Nanobody variants against a DUF3253 domain-containing protein

The target is a DUF3253 domain-containing protein from Didymodactylos carnosus.

Target sequence, which may cover one domain of the protein: MSIVRIDSIAIRDSLLKFGEKRGLTKTFCPSEVARQLYGEKDEGWRELMQPVRDEAKKLINENLLVCIQQGQITDIEKARGPIRLQIKK

Starting nanobody, numbered sequentially along the chain rather than by an antibody scheme: DVQLQASGGGSVQAGGSLRLSCVASQNIEDFFNMGWYRQVPGSQRERVALIVTRTKLYAGSVEGRFTISRDNAKNSIYLQMNNLKPEDSAVYYCRAVDFEPYWGQGTQVTVSS

Here is the predicted structure of the unmutated complex.
């Protein structure tokens, strides 16, 4: 089994790169980040979902990302259900 | 269309070193990440090293022995492989990820005991 440990710094860097590539008009979801960082075909990417959400929360608190649900900026701490992320100008 | 050209493979005695290179056809700063994978016949490819912007990550089996690096001016990543072991013998592939993955052709590494 090939295991490359994904740490918080790599997750942070990937979130910021996704925001940059999507730009100010598009969103991305945490699962896209988890799947891409994990990089394998099995479902192990699911174990990265909570770490990715935790790093996204930090970036939102730093005013680098926003959390979006149903087209509206929402508070990630209060959001229920699926969220999307977007880079903040 | 993204093209990746991997090179630097060869035969070496155990304990030896090799340096792999992968040149991309576009600015590598545009990729989400790049990495090195290896494959032994009959097995699936396994990730050996990953670089995300400035962060470098390794499989436990190569940590301390292999180093991934990036040279943006040459649109290249490298894999310095030190203290090679027979179990490191494989075809090595570089991978770059934009919204979809792109693979280089393999370069063979063979480590003799």
């Amino acid at each position: 089994m090939s295991i490359v440990r994904i740490d918080s710094i790599a997750i942070r860097d990937s979130l910021l790169k996704f925001g940059e590539k999507r730009g100010l008009t598009k969103t991305f979801c945490p699962s896209e980040v988890a799947r891409q960082l994990y990089g394998e075909k099995d479902e192990g990417w699911r174990e990265l979902m909570q770490p990715v959400r935790d790093e996204a929360k930090k970036l939102i608190n730093e005013n680098l990302l926003v959390c979006i649900q149903q087209g509206q900026i929402t508070d990630i701490e209060k959001a229920r259900g699926p969220i999307r992320l977007q880079i903040k100008k | 269309d993204v093209q990746l050209q991997a090179s630097g493979g060869g035969s070496v005695q155990a304990g030896g070193s090799l340096r792999l290179s992968c040149v991309a056809s576009q600015n590598i700063e545009d990729f989400f990440n790049m990495g090195w994978y290896r494959q032994v016949p009959g097995s699936q490819r396994e990730r050996v090293a990953l670089i995300v912007t400035r962060t470098k990550l390794y499989a436990g089996s190569v940590e301390g022995r292999f180093t991934i690096s990036r040279d943006n001016a040459k649109n290249s990543i490298y894999l310095q492989m030190n203290n090679l072991k027979p179990e490191d013998s494989a075809v090595y592939y570089c991978r770059a990820v934009d919204f979809e993955p792109y693979w280089g052709q393999g370069t063979q590494v063979t480590v003799s005991s």

Nothing here has been measured in the laboratory, and all structures and effects on binding are computed predictions.

The first variant carries Asp98Tyr in CDR3 of the nanobody, where the aspartate forms a salt bridge with target Lys21. Compared with the starting design, which serves as the initial reference, it is predicted to diminish binding severely. The complex cannot be modelled reliably, so no new contacts can be described. Tyrosine removes the negative charge that complements the lysine and adds a bulky ring, and either change could be responsible.

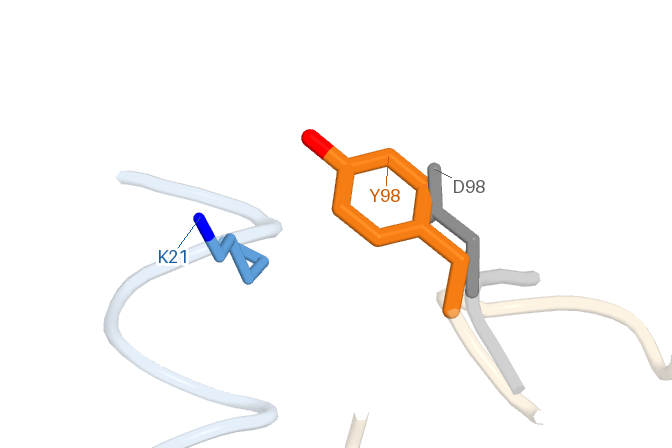
Asp98Tyr is shown with target Lys21, with the old side chain in gray, the new one in orange and the target in blue. In every panel, a dashed line is a polar contact in that particular model; the text follows the consensus of the predictions, so the two can differ.

The next variant combines Asn33Ser in CDR1, Tyr58Trp in CDR2 and Val97Ser in CDR3. In the reference, Asn33 grazes target Gln36 and Val97 rests against it, while Tyr58 makes light contact with target Ile3, Val4 and Arg5. The predicted effect is strongly negative, and no dependable binding geometry emerges. Shrinking both neighbors of Gln36 may leave it poorly supported, or tryptophan may crowd the target's N-terminal stretch, but this variant cannot separate those possibilities.

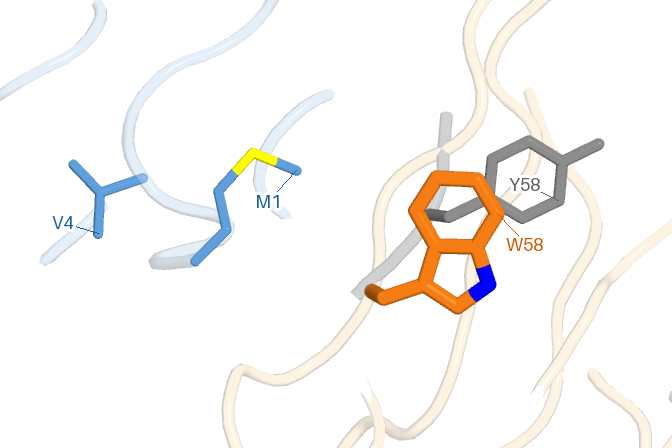
Tyr58Trp is shown with target Met1 and Val4.

Asp30Glu in CDR1, Leu57Gln in CDR2 and Val97Asn in CDR3 are then tried together. Asp30 makes a backbone hydrogen bond to target Lys21, Leu57 lies against target Val4, Ile6 and Ala10, and Val97 meets target Gln36. This set is predicted to boost binding, and all three replacements are carried forward in a new reference. Glu30 keeps the backbone bond, Gln57 retains contact with Ile6, and Asn97 still sits against Gln36.

The surrounding interface shifts as well. Framework Tyr37 gains a hydrogen bond to the backbone of target Gly39, binder Val52 moves from target Asp13 and Ser14 to Ala10, and binder Thr55 leaves Ala10. Binder Arg54 also comes close to the similarly charged target Arg12. The benefit may come from this slightly different seating, but no single replacement can be credited.

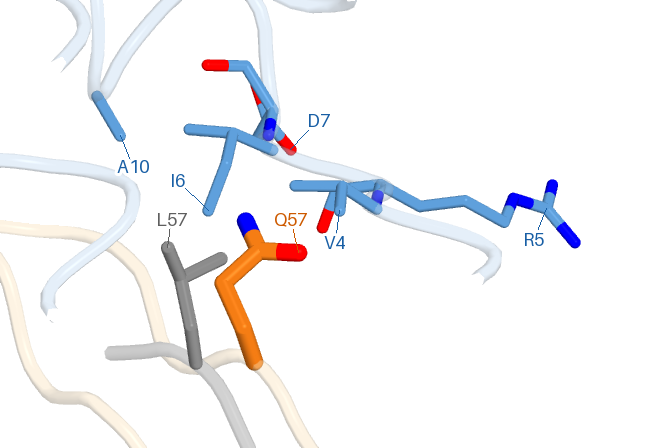
Leu57Gln is shown with target Val4, Arg5, Ile6, Asp7 and Ala10.

Another variant brings together Phe32Ala in CDR1 with Asn97His and Phe99Leu in CDR3. The Phe32 ring sits among target Lys17, Phe18, Lys21 and Gln36, Asn97 adjoins Gln36, and Phe99 covers target Phe18, Lys21 and Arg22. Together they are predicted to destabilize the complex greatly, and the nanobody's placement becomes uncertain. Aromatic rings pack well against other rings and against the long aliphatic parts of lysine and arginine, so losing both phenylalanines is a plausible cause. Histidine at 97 could also contribute.

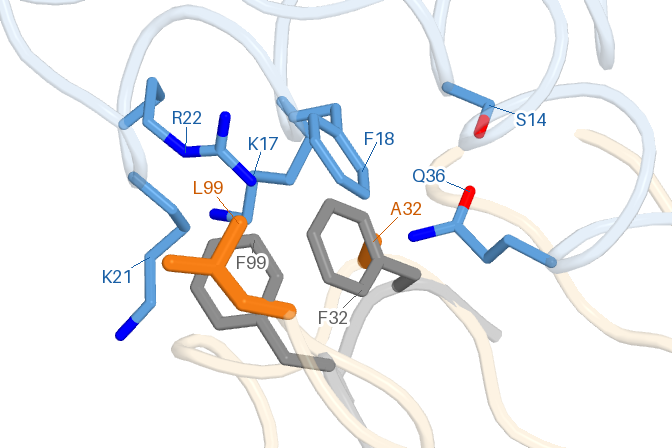
Phe32Ala and Phe99Leu are shown with target Ser14, Lys17, Phe18, Lys21, Arg22 and Gln36.

Thr55Asp in CDR2 is next combined with Arg95Asn and Asp98Gly in CDR3. Thr55 contacts target Asp7 and Ile9, Arg95 hydrogen-bonds to the backbone of target Gly39, and Asp98 pairs with target Lys21. The variant is predicted to be highly deleterious and yields no trustworthy model of the complex. Each replacement has a possible cost. Aspartate at 55 would put a negative charge near target Asp7, asparagine may be too short to reach Gly39, and glycine cannot form the salt bridge.

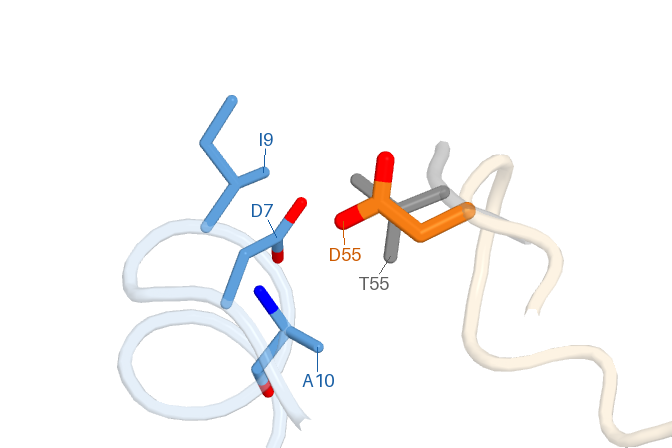
Thr55Asp is shown with target Asp7, Ile9 and Ala10.

Thr55Ser, tried alone, removes a methyl group from the CDR2 residue that lies against target Asp7 and Ile9. It is predicted to stabilize the complex, and this variant becomes the reference. Ser55 hydrogen-bonds to Asp7 and contacts target Ala10, while neighboring binder Arg54 now packs against Ile9. The smaller side chain probably lets the loop settle more closely at the start of this target helix, with its hydroxyl placed to meet the aspartate.

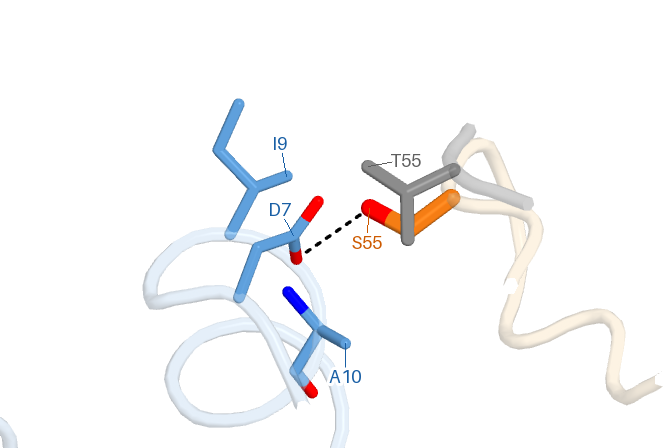
Thr55Ser is shown with target Asp7, Ile9 and Ala10.

Arg54Ser changes the adjacent CDR2 position. The arginine lies along target Ile9 and forms a salt bridge with target Asp13, but it is also near the positive charge of target Arg12. The replacement is predicted to diminish binding sharply. Serine only brushes Asp13, and binder Phe99 loses contact with target Phe18. Binder Val52 picks up target Asp13 and Ser14, and Ser55 reaches Ile9, evidently without compensating. The salt bridge and the packing of the long arginine side chain seem to be worth more than relief from the nearby like charge.

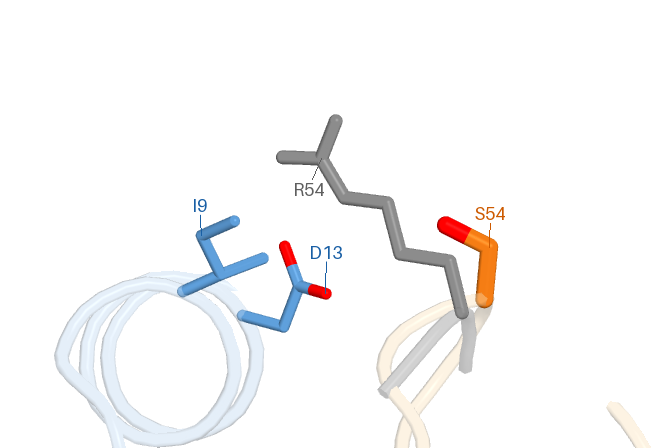
Arg54Ser is shown with target Ile9 and Asp13.

Gln57Asn shortens a CDR2 side chain that, in the current reference, only skims target Arg5 and Ile6. This is predicted to be neutral, and the reference keeps glutamine. Asn57 forms a hydrogen bond to the backbone of target Asp7. Framework Arg47 gains contact with target Val4 and binder Val52 with target Asp13 and Ser14, whereas binder Phe99 parts from target Phe18. These changes may offset one another, and a new hydrogen bond at a lightly engaged position need not bring a net gain.

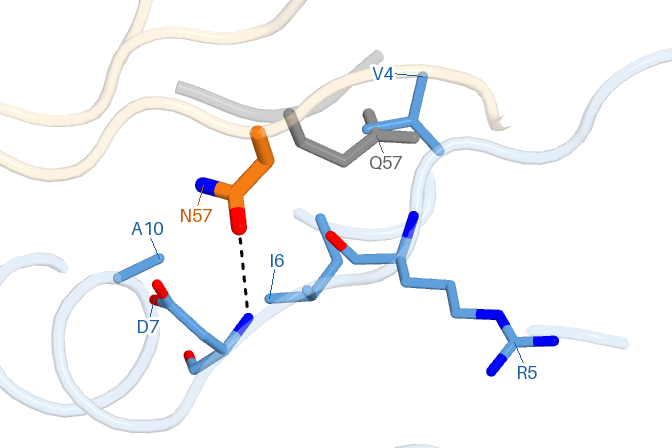
Gln57Asn is shown with target Val4, Arg5, Ile6, Asp7 and Ala10.

Glu30Asp restores the starting residue at the CDR1 position that makes a backbone hydrogen bond to target Lys21. Predicted binding is essentially unchanged, so Glu30 stays. Aspartate makes the same bond, as expected for an interaction that does not depend on side-chain length. This suggests that the earlier three-part improvement owes more to position 57, position 97 or both.

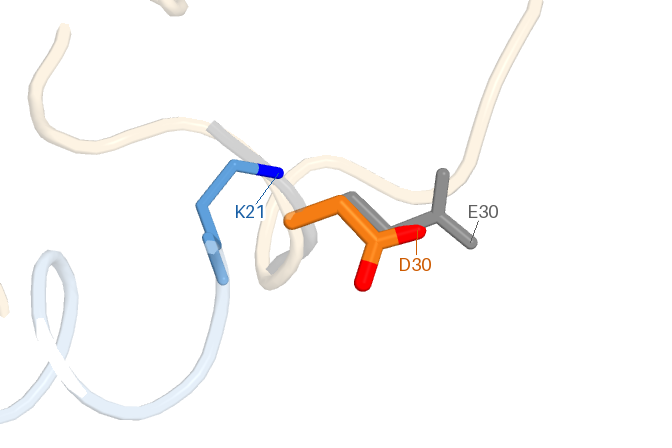
Glu30Asp is shown with target Lys21.

Phe32Gly removes the CDR1 ring that rests among target Lys17, Phe18, Lys21 and Gln36. A large negative effect on binding is predicted. Glycine keeps only faint contact with Lys17 and Gln36. Binder Phe31 gains a backbone hydrogen bond to Lys17, Asn33 bonds to the backbone of Gln36, and Arg54 moves away from target Arg12, yet the design still fares much worse. The likely reason is the loss of a large nonpolar surface between the target's helical side chains, perhaps compounded by a more flexible loop.

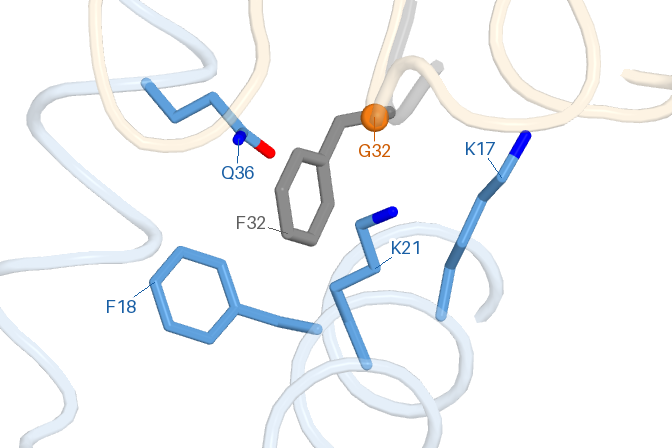
Phe32Gly is shown with target Lys17, Phe18, Lys21 and Gln36.

In CDR3, Asn97Ser alters the residue that sits against target Gln36. The variant is predicted to destabilize the complex substantially. Serine does form a hydrogen bond to Gln36, and binder Ser55 and Gln57 gain contacts with target Ile9 and Asp7, respectively. However, binder Tyr37 and Arg95 both lose their hydrogen bonds to the backbone of target Gly39, and Arg54 leaves Ile9. Serine may be too small to maintain the spacing around Gln36, so that a local bond comes at the expense of the wider fit.

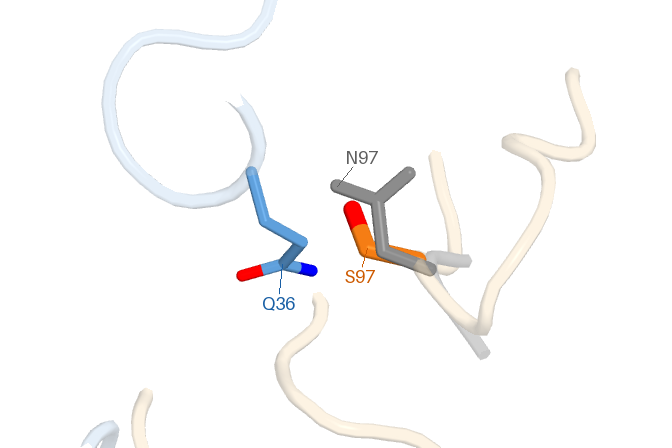
Asn97Ser is shown with target Gln36.

Val52Ile adds one carbon to the CDR2 side chain facing target Ala10. It is predicted to be strongly deleterious. Isoleucine still contacts Ala10, but binder Ser55 loses its hydrogen bond to target Asp7, Arg54 comes off target Ile9, and Tyr37 loses its bond to target Gly39. There appears to be little spare room against this helix, and even a conservative enlargement may push the loop out of position.

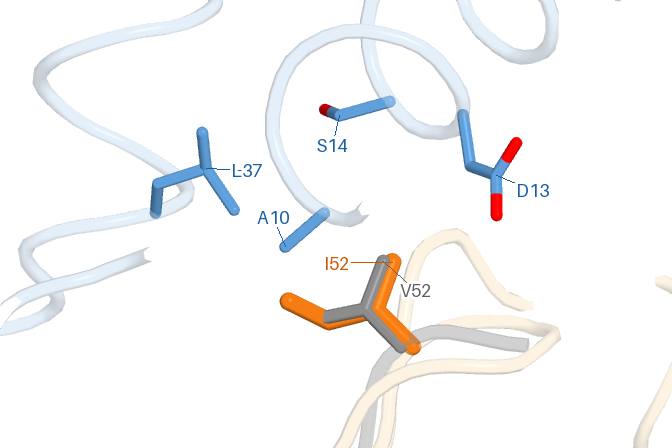
Val52Ile is shown with target Ala10, Asp13, Ser14 and Leu37.

The following variant contains Val52Pro and Gln57Tyr in CDR2, along with Phe99Leu in CDR3. Val52 faces target Ala10, Gln57 lightly touches target Arg5 and Ile6, and Phe99 lies over target Phe18, Lys21 and Arg22. Binding is predicted to diminish drastically, with no reliable arrangement of the two proteins. Proline could distort CDR2, tyrosine could crowd the target's N-terminal loop, and leucine offers less flat surface than phenylalanine. Because Phe99Leu again appears with other replacements, its own effect remains unknown.

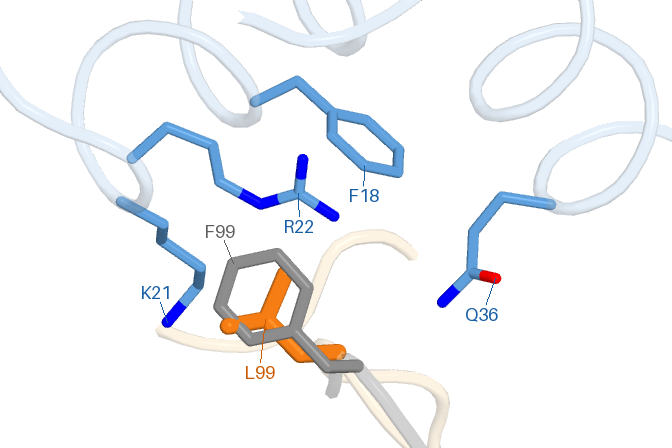
Phe99Leu is shown with target Phe18, Lys21, Arg22 and Gln36.

Phe32Thr puts a small, branched, polar residue in place of the CDR1 ring contacting target Lys17, Phe18, Lys21 and Gln36. Its predicted effect is markedly negative. Threonine still reaches Lys17, Phe18 and Gln36 and even hydrogen-bonds to Gln36, but it misses Lys21. The framework shifts too: Tyr37 trades its hydrogen bond to target Gly39 for simple contact, and Arg47 loses its bond to target Leu37 while gaining one to target Glu40. Taken with the glycine result, this suggests that the site needs the bulk of a ring, for which a polar bond is a poor substitute.

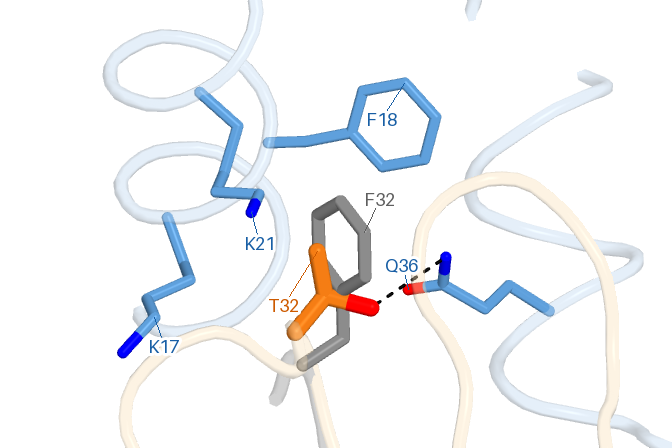
Phe32Thr is shown with target Lys17, Phe18, Lys21 and Gln36.

Ser55Ala and Gln57Met in CDR2 are tried with Phe99Trp in CDR3. Ser55 bonds to target Asp7 and touches Ala10, Gln57 grazes target Arg5 and Ile6, and Phe99 covers target Phe18, Lys21 and Arg22. The combination is predicted to be about neutral and is not carried forward. Ala55 gives up the Asp7 bond, but contacts target Ile9 and Ala10 and makes a backbone hydrogen bond to Asp13. Met57 spreads across Arg5, Ile6, Asp7 and Ala10, and Trp99 keeps the phenylalanine's partners.

Added packing may balance the lost interactions, which also include binder Tyr37 with target Gly39 and binder Arg54 with Ile9. At least in this combination, position 55 can do without a hydroxyl and position 99 accepts a larger ring.

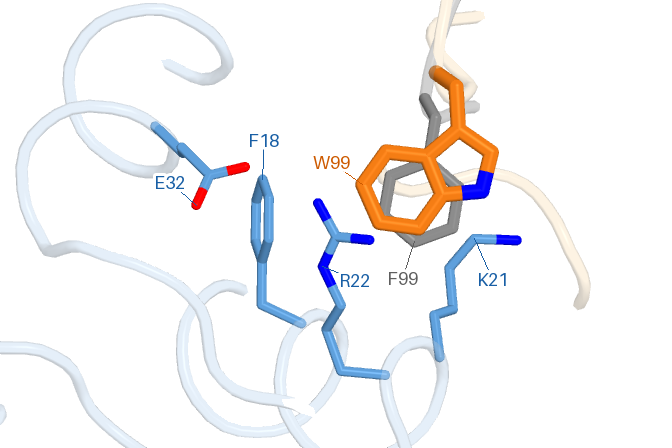
Phe99Trp is shown with target Phe18, Lys21, Arg22 and Glu32.

Ala59Tyr places a large side chain at a CDR2 position that has no consistent contact with the target. It is predicted to be deleterious, though less so than the other unfavorable variants. Tyrosine makes only glancing contact with target Arg5 and Ile6. Binder Val52 and Ser55 gain some packing on the target helix, but Tyr37 loses its bond to target Gly39, Arg54 leaves target Ile9 and Phe99 leaves target Phe18. The ring seems to nudge the nanobody out of its seating while burying little surface of its own.

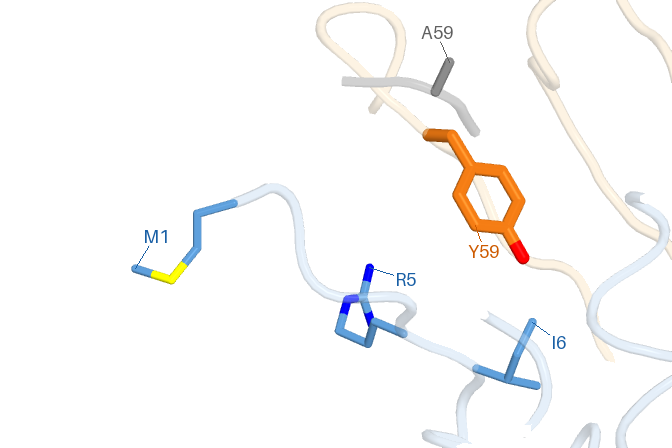
Ala59Tyr is shown with target Met1, Arg5 and Ile6.

Ser55Gln lengthens the CDR2 residue that hydrogen-bonds to target Asp7 and contacts Ala10. The replacement is predicted to destabilize the complex considerably. Glutamine touches both residues but does not make the hydrogen bond. New bonds form from binder Asn33 and Asn97 to the backbone of target Gln36, and from Gln57 to that of target Arg5. However, framework Tyr37 and Arg47 lose their bonds to target Gly39 and Leu37, and binder Arg54 loses target Ile9. Since serine outperforms threonine and alanine is tolerated in combination, excess size is the most likely problem.

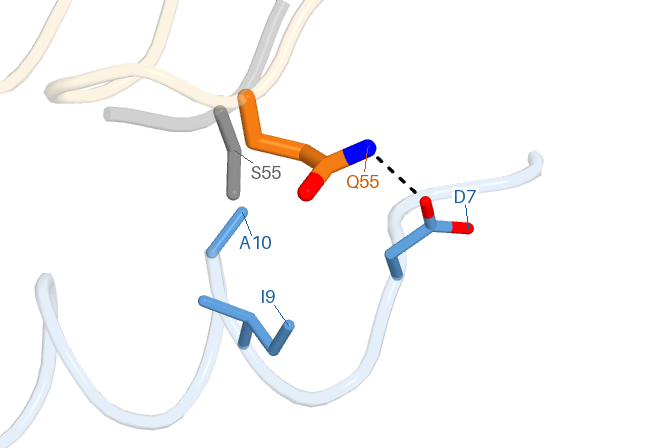
Ser55Gln is shown with target Asp7, Ile9 and Ala10.

The best design overall is the reference carrying Asp30Glu, Thr55Ser, Leu57Gln and Val97Asn. It is predicted to bind much better than the starting nanobody, although its modelled interface is only moderately certain.

Final nanobody sequence: DVQLQASGGGSVQAGGSLRLSCVASQNIEEFFNMGWYRQVPGSQRERVALIVTRSKQYAGSVEGRFTISRDNAKNSIYLQMNNLKPEDSAVYYCRANDFEPYWGQGTQVTVSS

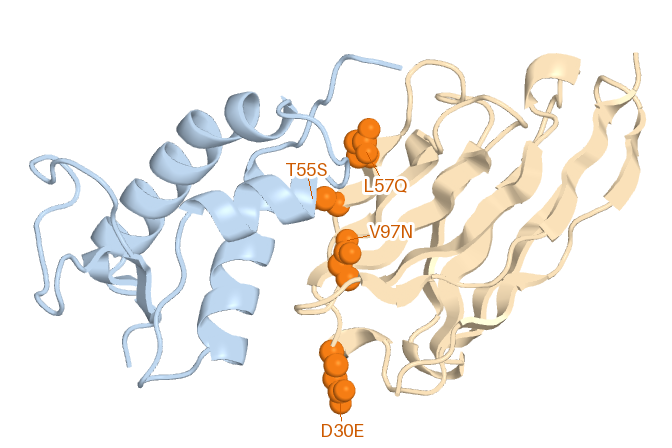
The final complex is shown with the target in pale blue, the nanobody in pale orange and the side chains that differ from the start as orange spheres.

For this target, the predictions favor aromatic bulk and complementary charge around the helical patch of Lys17, Phe18, Lys21 and Arg22. The clearest requirement is binder Phe32, where both glycine and threonine are costly. An aromatic residue at binder position 99 also appears suitable, though that evidence comes only from combined replacements. Binder Asp98 is worth keeping opposite Lys21, while position 30 contributes through its backbone and accepts either acidic residue.

Along target Asp7 to Asp13, the predictions favor a close-fitting CDR2, with valine at 52, a small residue such as serine at 55, and arginine at 54 to pair with Asp13 despite nearby Arg12. Binder position 57 is more permissive, accepting glutamine, asparagine and, in combination, methionine. Beside target Gln36, asparagine at binder position 97 is preferred to serine. Binder Tyr37, Arg47 and Arg95 hydrogen-bond to the target backbone from Leu37 to Gly39, and several unfavorable variants disturb these bonds, although one neutral variant also loses the Tyr37 bond.

The changes to avoid, according to these predictions, are enlarging binder positions 52, 55 or 59, shrinking position 32, and removing the salt bridges at 54 or 98. A new hydrogen bond is not enough reason to accept a replacement, since several variants gain one while losing the packing and contacts that appear to hold the nanobody in place.